# Side-chain replacements in a nanobody designed against a DUF1817 protein

The target was the DUF1817 domain-containing protein from Synechococcus elongatus.

Target sequence: MPPTFASDQAWQAAEAVLQPSFIRLIDNLRQVLEASDWQHQVDQQLLWPEGTSDQEQQRWQDLELQLYRASEAEAPALEQELAALPTPQPVYTLQLDQGDRHHQFDLWELCWQLCCPAWQPSGDYDGQVDPVLLTPDGECDWDRLEIKTRQFVEQLLAQVNAASAPETVSDR

Starting nanobody sequence: EVQLVESGGGLVQAGGSLRLSCVASGITANSDLMAWYRQPPGNERDWVATIFGKGSFQADSVKGRFTVSRDNAKNTLYLQMNSLEPEDTATYYCWDLAELIWGQGTLVTVSS

The predicted pose of the binder on its target:
Amino acid sequence: MPPTFASDQAWQAAEAVLQPSFIRLIDNLRQVLEASDWQHQVDQQLLWPEGTSDQEQQRWQDLELQLYRASEAEAPALEQELAALPTPQPVYTLQLDQGDRHHQFDLWELCWQLCCPAWQPSGDYDGQVDPVLLTPDGECDWDRLEIKTRQFVEQLLAQVNAASAPETVSDR
Amino acid sequence: EVQLVESGGGLVQAGGSLRLSCVASGITANSDLMAWYRQPPGNERDWVATIFGKGSFQADSVKGRFTVSRDNAKNTLYLQMNSLEPEDTATYYCWDLAELIWGQGTLVTVSS
Repeated sequence: MPPTFASDQAWQAAEAVLQPSFIRLIDNLRQVLEASDWQHQVDQQLLWPEGTSDQEQQRWQDLELQLYRASEAEAPALEQELAALPTPQPVYTLQLDQGDRHHQFDLWELCWQLCCPAWQPSGDYDGQVDPVLLTPDGECDWDRLEIKTRQFVEQLLAQVNAASAPETVSDR
Repeated sequence: EVQLVESGGGLVQAGGSLRLSCVASGITANSDLMAWYRQPPGNERDWVATIFGKGSFQADSVKGRFTVSRDNAKNTLYLQMNSLEPEDTATYYCWDLAELIWGQGTLVTVSS
């Protein structure tokens, strides 16, 4: 579950840090993985609000594709139709492959692990972003973010390499 | 197959302006995150600016001078570059999160 932030101060800190953290996370993952033996790709899927029908999902996807190709004159009508439909949340899954070894990571979950040290996938906690990532003015400290992000990504790759070690030859 | 094609690079004097374009083709869905990177001669590729949902973000070195924007109807990402400095000389690349792909790059040279 995504982190929640109970106070206005916690929300302001999260707004300052979460998107910068995601930006630096994906760039550091790219650099480390390009230097590795892992094949990697990102899949995008849509998470629909509860109760969204298959027809609504299909219509939304059709309208999004039409909007990509729309002229400036056509776009407002398409945008109005989209606004009347449930809005999905994109889910980004990092896929890692090396021979028979396979790993998956939700990119937003990695971002929450990076910047919210107490966050757990089980939920049921009030989140706060790591205060080391904030300047005294409550803005994102991009230098400290870069250091923390690089260490996080390098540790993740080390865990992936260790967890993927072949355990048995006679699997089938 | 998705392709990103950058254009608009060239030679410009310091203090000048350029607008870079990145046209995406073959895309079947709108990407939530697109970015500009640059690779100065003899250096690594550096992050420049990102559109992420409705937000835009710029590296400190270009803040106030560069503006990233997006025209969804034309499937085009833009980088408006003002008050150019010689240290902005680089090959500029467009990048897309959903496909993890780069464009071929467009060279910007800023003369002193």

All structures and outcomes here were predicted by computation, not measured in an assay.

## 1. Position 28

The first candidate carried glutamate in place of binder Thr28. Relative to the parent sequence, predicted affinity was neither raised nor lowered. Neither residue made steady contact with the target from this CDR1 position, and threonine was kept.

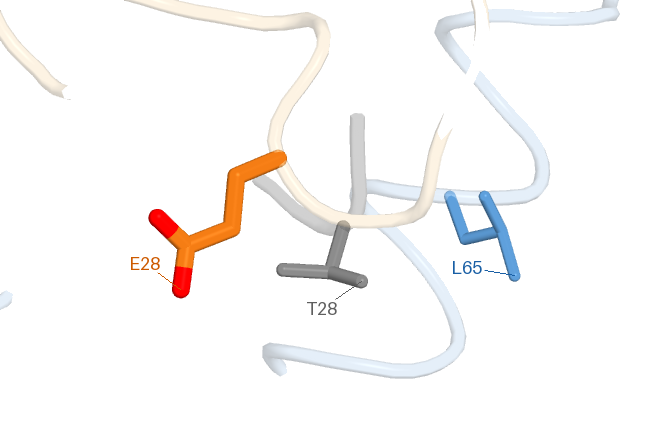
Glutamate (orange) in place of Thr28 (gray), with target Leu65 (blue). Each close-up shows one of several predicted models, with close polar atoms joined by dashes; a bond that most other predictions lack is treated as absent in the text.

## 2. Position 52

Glutamine in place of Phe52 was predicted to reduce affinity sharply. The CDR2 phenylalanine had rested against target Gln19, Phe22, Ile23 and Trp108, whereas glutamine reached only Phe22. A flexible, polar amide probably covered this largely hydrophobic patch poorly, and Phe52 stayed.

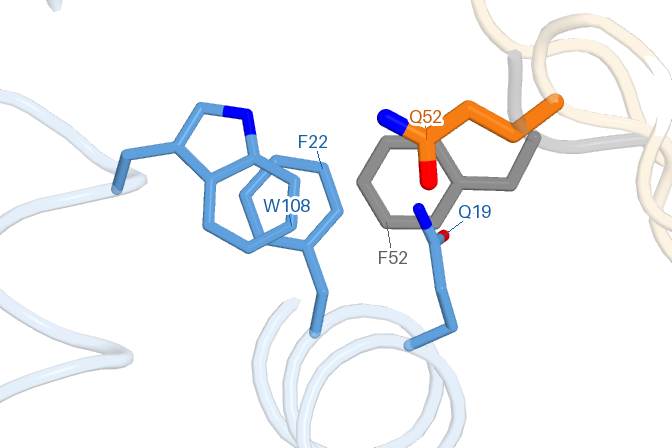
Glutamine in place of Phe52, with the parent overlaid on the new pose beside target Gln19, Phe22 and Trp108.

## 3. Positions 27 and 30

Asparagine in place of Ile27, with leucine in place of Asn30, seemed to hurt modelled binding badly. In CDR1, position 27 lost its glancing contact with target Leu65 and Tyr68, while position 30 grazed target Tyr68 instead of Gln44 and Glu64. Elsewhere, binder Ala29 and Trp95 gained target Tyr68 and Arg30, respectively, and Leu97 lost target Phe22. These modest shifts did not explain so large a loss, and the pair was dropped.

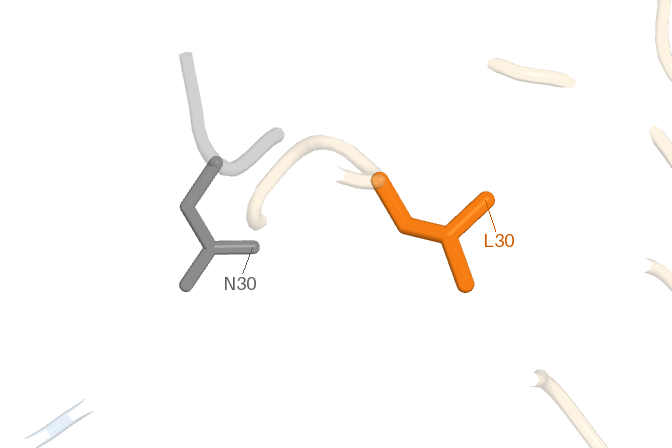
Leucine in place of Asn30, with the parent overlaid on the new pose and no target residue near enough to draw.

## 4. Positions 32 and 97

This candidate combined serine in place of Asp32 with isoleucine in place of Leu97. Computed affinity fell below that of the parent sequence. CDR1 position 32 traded packing against target Pro90 for a hydrogen bond to Tyr92, while CDR3 position 97 still met target Phe22, Ile26 and Tyr92. Either the lost packing or isoleucine's different branching could have been responsible, and neither replacement was kept.

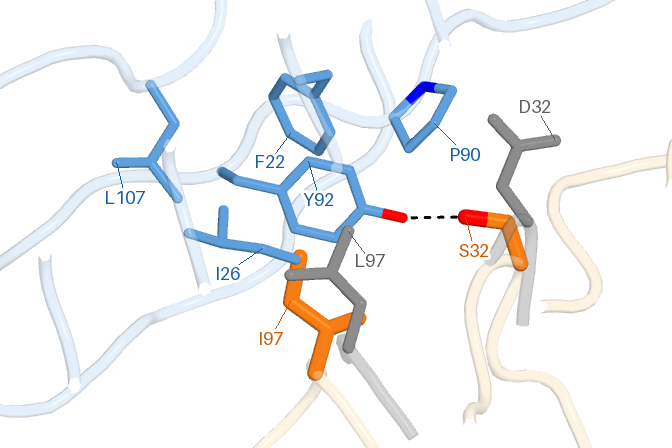
Serine in place of Asp32 and isoleucine in place of Leu97, with target Phe22, Ile26, Pro90, Tyr92 and Leu107.

## 5. Position 57

Aspartate in place of Phe57 was predicted to reduce affinity greatly and was discarded. The CDR2 ring had covered Gln19, Pro20 and Ile23 on a target helix, and without it the binder could not be placed reliably. A short, charged side chain was probably ill suited to this mostly nonpolar surface.

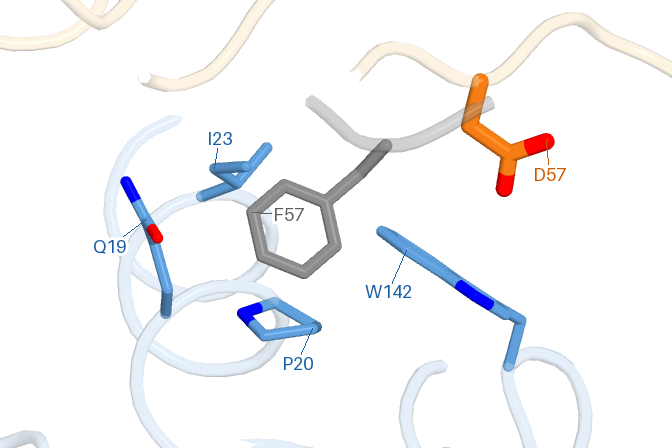
Aspartate in place of Phe57, with target Gln19, Pro20, Ile23 and Trp142.

## 6. Positions 52 and 57

Valine in place of Phe52, with threonine in place of Phe57, appeared to weaken modelled binding. Val52 retained target Gln19 and Phe22 but lost Ile23 and Trp108. Thr57 gave up target Pro20, hydrogen-bonded to Gln19 and lay against Ile23 and Trp142. Among other shifts, binder Leu97 exchanged target Phe22 for Leu107, and Asp32 gained a backbone hydrogen bond with target Tyr92. The new contacts apparently did not make up for the two rings, and the parent sequence stood.

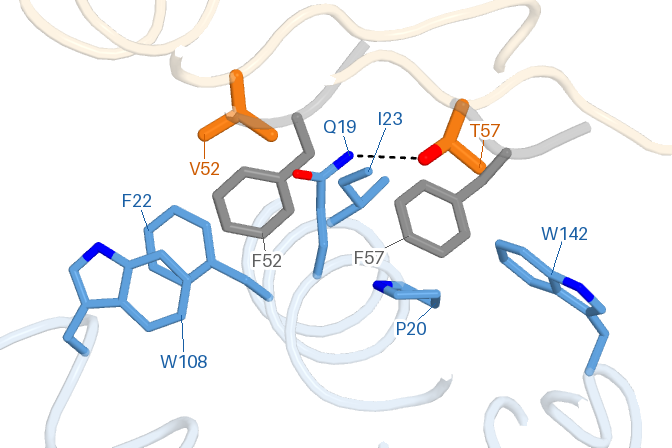
Valine in place of Phe52 and threonine in place of Phe57, with target Gln19, Pro20, Phe22, Ile23, Trp108 and Trp142.

## 7. Position 97

The next candidate had phenylalanine in place of Leu97. Relative to the parent sequence, predicted affinity was raised. The ring kept leucine's contacts with target Phe22, Ile26 and Tyr92 and extended to Val42 and Leu107. It probably filled this hydrophobic site, formed by both helices and strands, more completely. Phe97 entered the parent sequence.

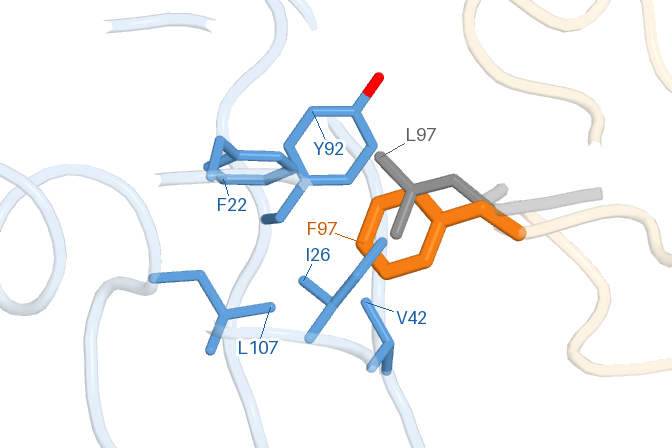
Phenylalanine in place of Leu97, with target Phe22, Ile26, Val42, Tyr92 and Leu107.

## 8. Positions 32 and 52

Tyrosine in place of Asp32, with tryptophan in place of Phe52, was predicted to reduce affinity severely. Tyr32 lost aspartate's faint contact with target Tyr92, while Trp52 still met target Gln19, Phe22, Ile23 and Trp108. The contacts did not account for the loss, although extra bulk at either position may have contributed. Both were discarded.

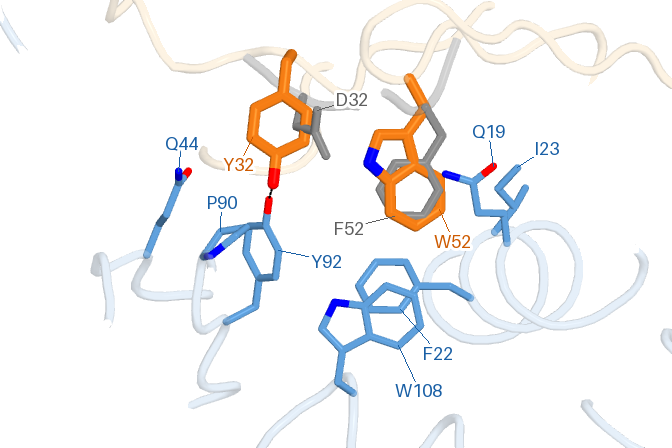
Tyrosine in place of Asp32 and tryptophan in place of Phe52, with target residues including Phe22, Tyr92 and Trp108.

## 9. Position 97

Methionine in place of Phe97 seemed to hurt computed binding. It contacted target Phe22, Ile26 and Tyr92 but missed Val42 and Leu107, as the original leucine and the isoleucine had. This suggested that the site favored a broad ring over an aliphatic chain, and Phe97 remained.

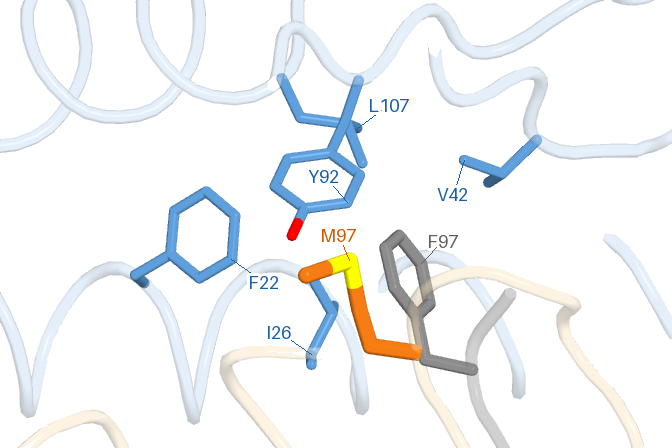
Methionine in place of Phe97, with target Phe22, Ile26, Val42, Tyr92 and Leu107.

## 10. Position 28

Glutamate in place of Thr28 recurred, now in the parent sequence bearing Phe97. Predicted affinity rose, and Glu28 was carried forward. Neither residue touched the target steadily, so the contacts explained neither the gain nor the difference from candidate 1.

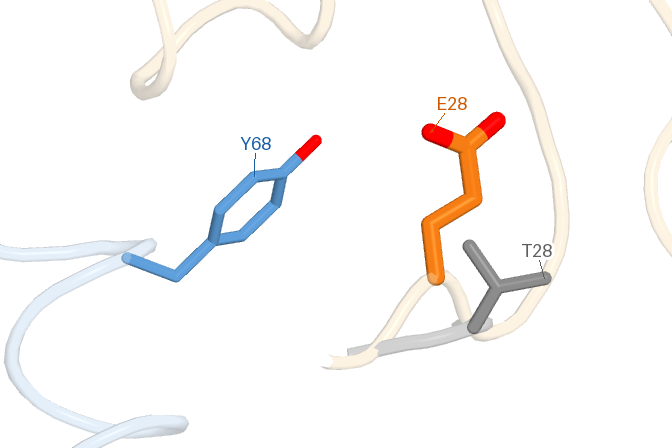
Glutamate in place of Thr28, with target Tyr68.

## 11. Positions 30 and 33

Methionine in place of Asn30, with tyrosine in place of Leu33, was predicted to enhance affinity. In CDR1, position 30 exchanged a marginal contact with target Glu64 for a backbone hydrogen bond with Tyr68. The larger Tyr33 kept target Phe22 and Ile26 and added Ile23. Binder Glu28, Tyr37 and Leu100 also gained target Leu65, Arg30 and His40, respectively. Wider coverage of the helix and a better-seated loop were both plausible causes, and the two replacements joined the parent sequence together.

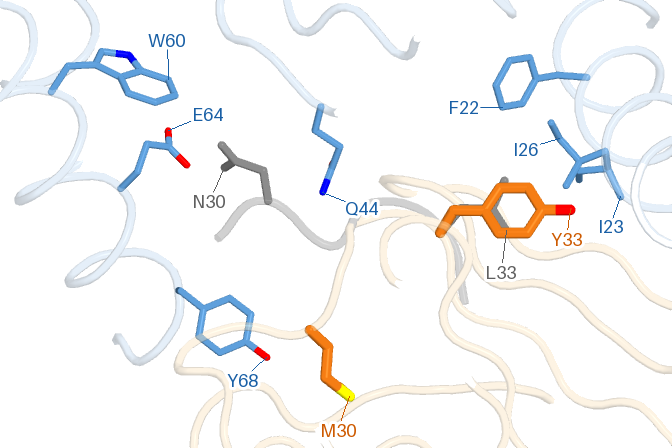
Methionine in place of Asn30 and tyrosine in place of Leu33, with target residues including Phe22, Ile23, Ile26, Glu64 and Tyr68.

## 12. Positions 28 and 52

Aspartate in place of Glu28, with proline in place of Phe52, appeared to impair modelled binding severely. Glu28 had lain against target Leu65 and formed a backbone hydrogen bond with Arg69, and Phe52 had met target Gln19, Phe22 and Trp108. No dependable arrangement emerged for the new complex. Proline removed the ring and may have distorted CDR2, but its effect could not be separated from that of the shorter acid. Neither was kept.

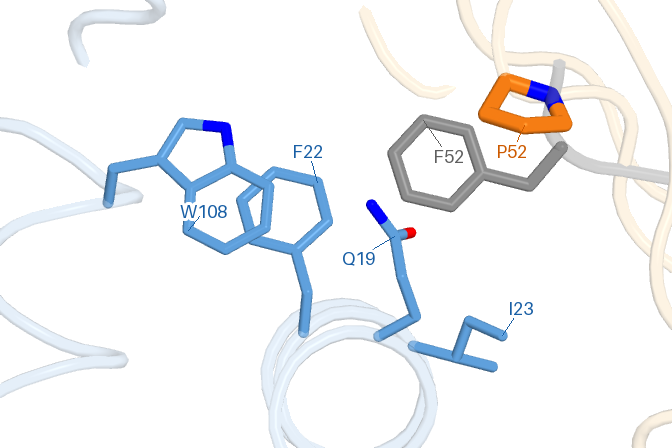
Proline in place of Phe52, with target Gln19, Phe22, Ile23 and Trp108.

## 13. Position 29

This candidate carried arginine in place of Ala29. Predicted affinity stayed about level with the parent sequence. The CDR1 arginine preserved contact with target Tyr68 and formed a salt bridge with Glu64, while binder Asn75 lost its packing against Tyr68. The charge pair may have done little more than repay the cost of shedding water, and alanine was retained.

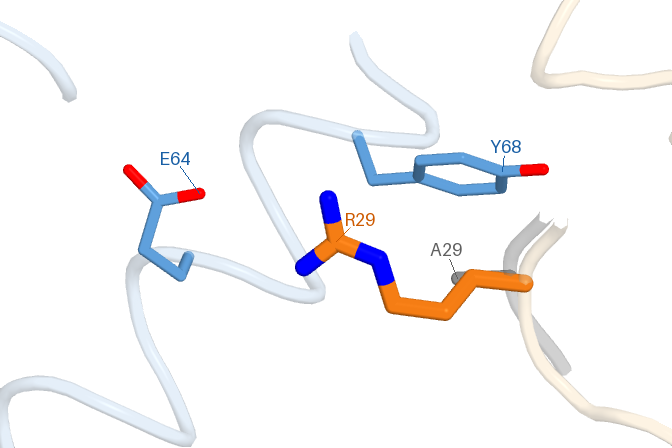
Arginine in place of Ala29, with target Glu64 and Tyr68.

## 14. Position 53

Phenylalanine in place of Gly53 was predicted to preserve affinity. The CDR2 glycine had no lasting target contact, and the ring only brushed target Gln19 and Tyr92, probably burying too little surface to matter. Binder Asn75 again lost its packing against target Tyr68. Glycine stayed.

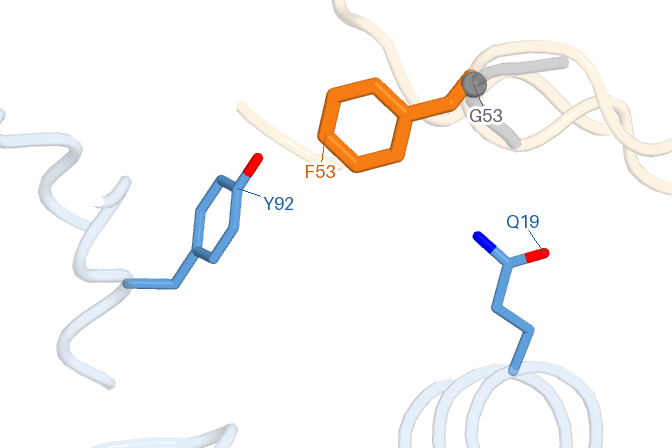
Phenylalanine in place of Gly53, with target Gln19 and Tyr92.

## 15. Positions 30 and 52

Leucine in place of Met30, with tyrosine in place of Phe52, seemed to weaken computed binding. Leu30 maintained the backbone hydrogen bond with target Tyr68. Tyr52 kept target Gln19 and gained Ile23 but lost Phe22 and Trp108. Reduced aromatic packing was a possible cause, and the pair was not adopted.

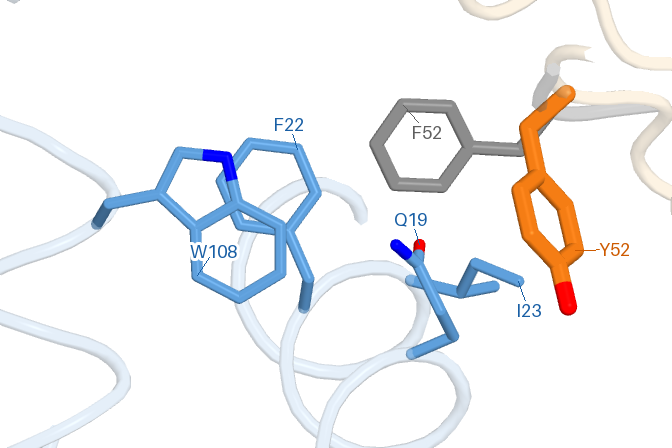
Tyrosine in place of Phe52, with target Gln19, Phe22, Ile23 and Trp108.

## 16. Position 52

Here tyrosine in place of Phe52 was the sole replacement. Relative to the parent sequence, predicted affinity was lowered. Tyr52 again exchanged target Phe22 and Trp108 for Ile23. Binder Tyr33 gained a hydrogen bond to target Gln19, but Tyr37 and Phe57 lost target Arg30 and Gln19, respectively. Tyrosine alone thus sufficed for a loss, perhaps because its hydroxyl displaced the ring from its aromatic neighbors. Phe52 was retained.

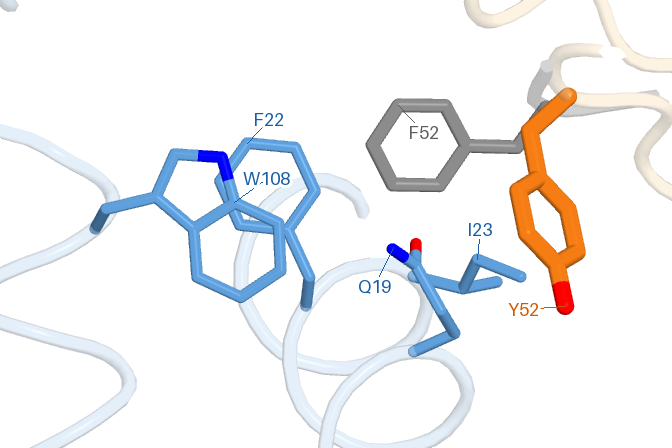
Tyrosine in place of Phe52, beside target Gln19, Phe22, Ile23 and Trp108.

## The final design and what the predictions favored

Candidate 11 was the best overall, carrying Glu28, Met30, Tyr33 and Phe97. It was predicted to bind far better than the starting nanobody, through a confidently modelled interface.

Final sequence: EVQLVESGGGLVQAGGSLRLSCVASGIEAMSDYMAWYRQPPGNERDWVATIFGKGSFQADSVKGRFTVSRDNAKNTLYLQMNSLEPEDTATYYCWDFAELIWGQGTLVTVSS

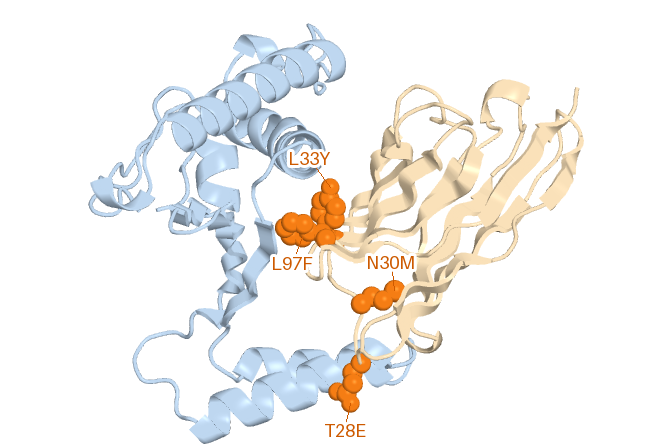
The final complex, with the target pale blue, the binder pale orange and the replaced side chains as orange spheres.

The predictions favored aromatic coverage of the hydrophobic surface around target Phe22, Ile23 and Ile26. In the binder, this meant phenylalanine at 52 to reach target Trp108, at 57 to cover target Pro20 and Ile23, and at 97 to reach target Val42 and Leu107. Binder Tyr33 and Met30 were favored as a pair, and Glu28 only once Phe97 was present. Binder Tyr37, hydrogen-bonded to target Asp27, and the nonpolar Trp47, Trp95, Leu100 and Trp102 also lined the interface but were never varied.

The predictions disfavored glutamine or tyrosine at binder position 52, every pair of replacements that altered that position, aspartate at 57 and methionine at 97. The paired changes at 27 and 30, and at 32 and 97, also fared poorly. An added salt bridge at 29 or a lightly touching ring at 53 brought no expected gain, suggesting that well-fitted rings on the central hydrophobic patch mattered more than extra contacts around it.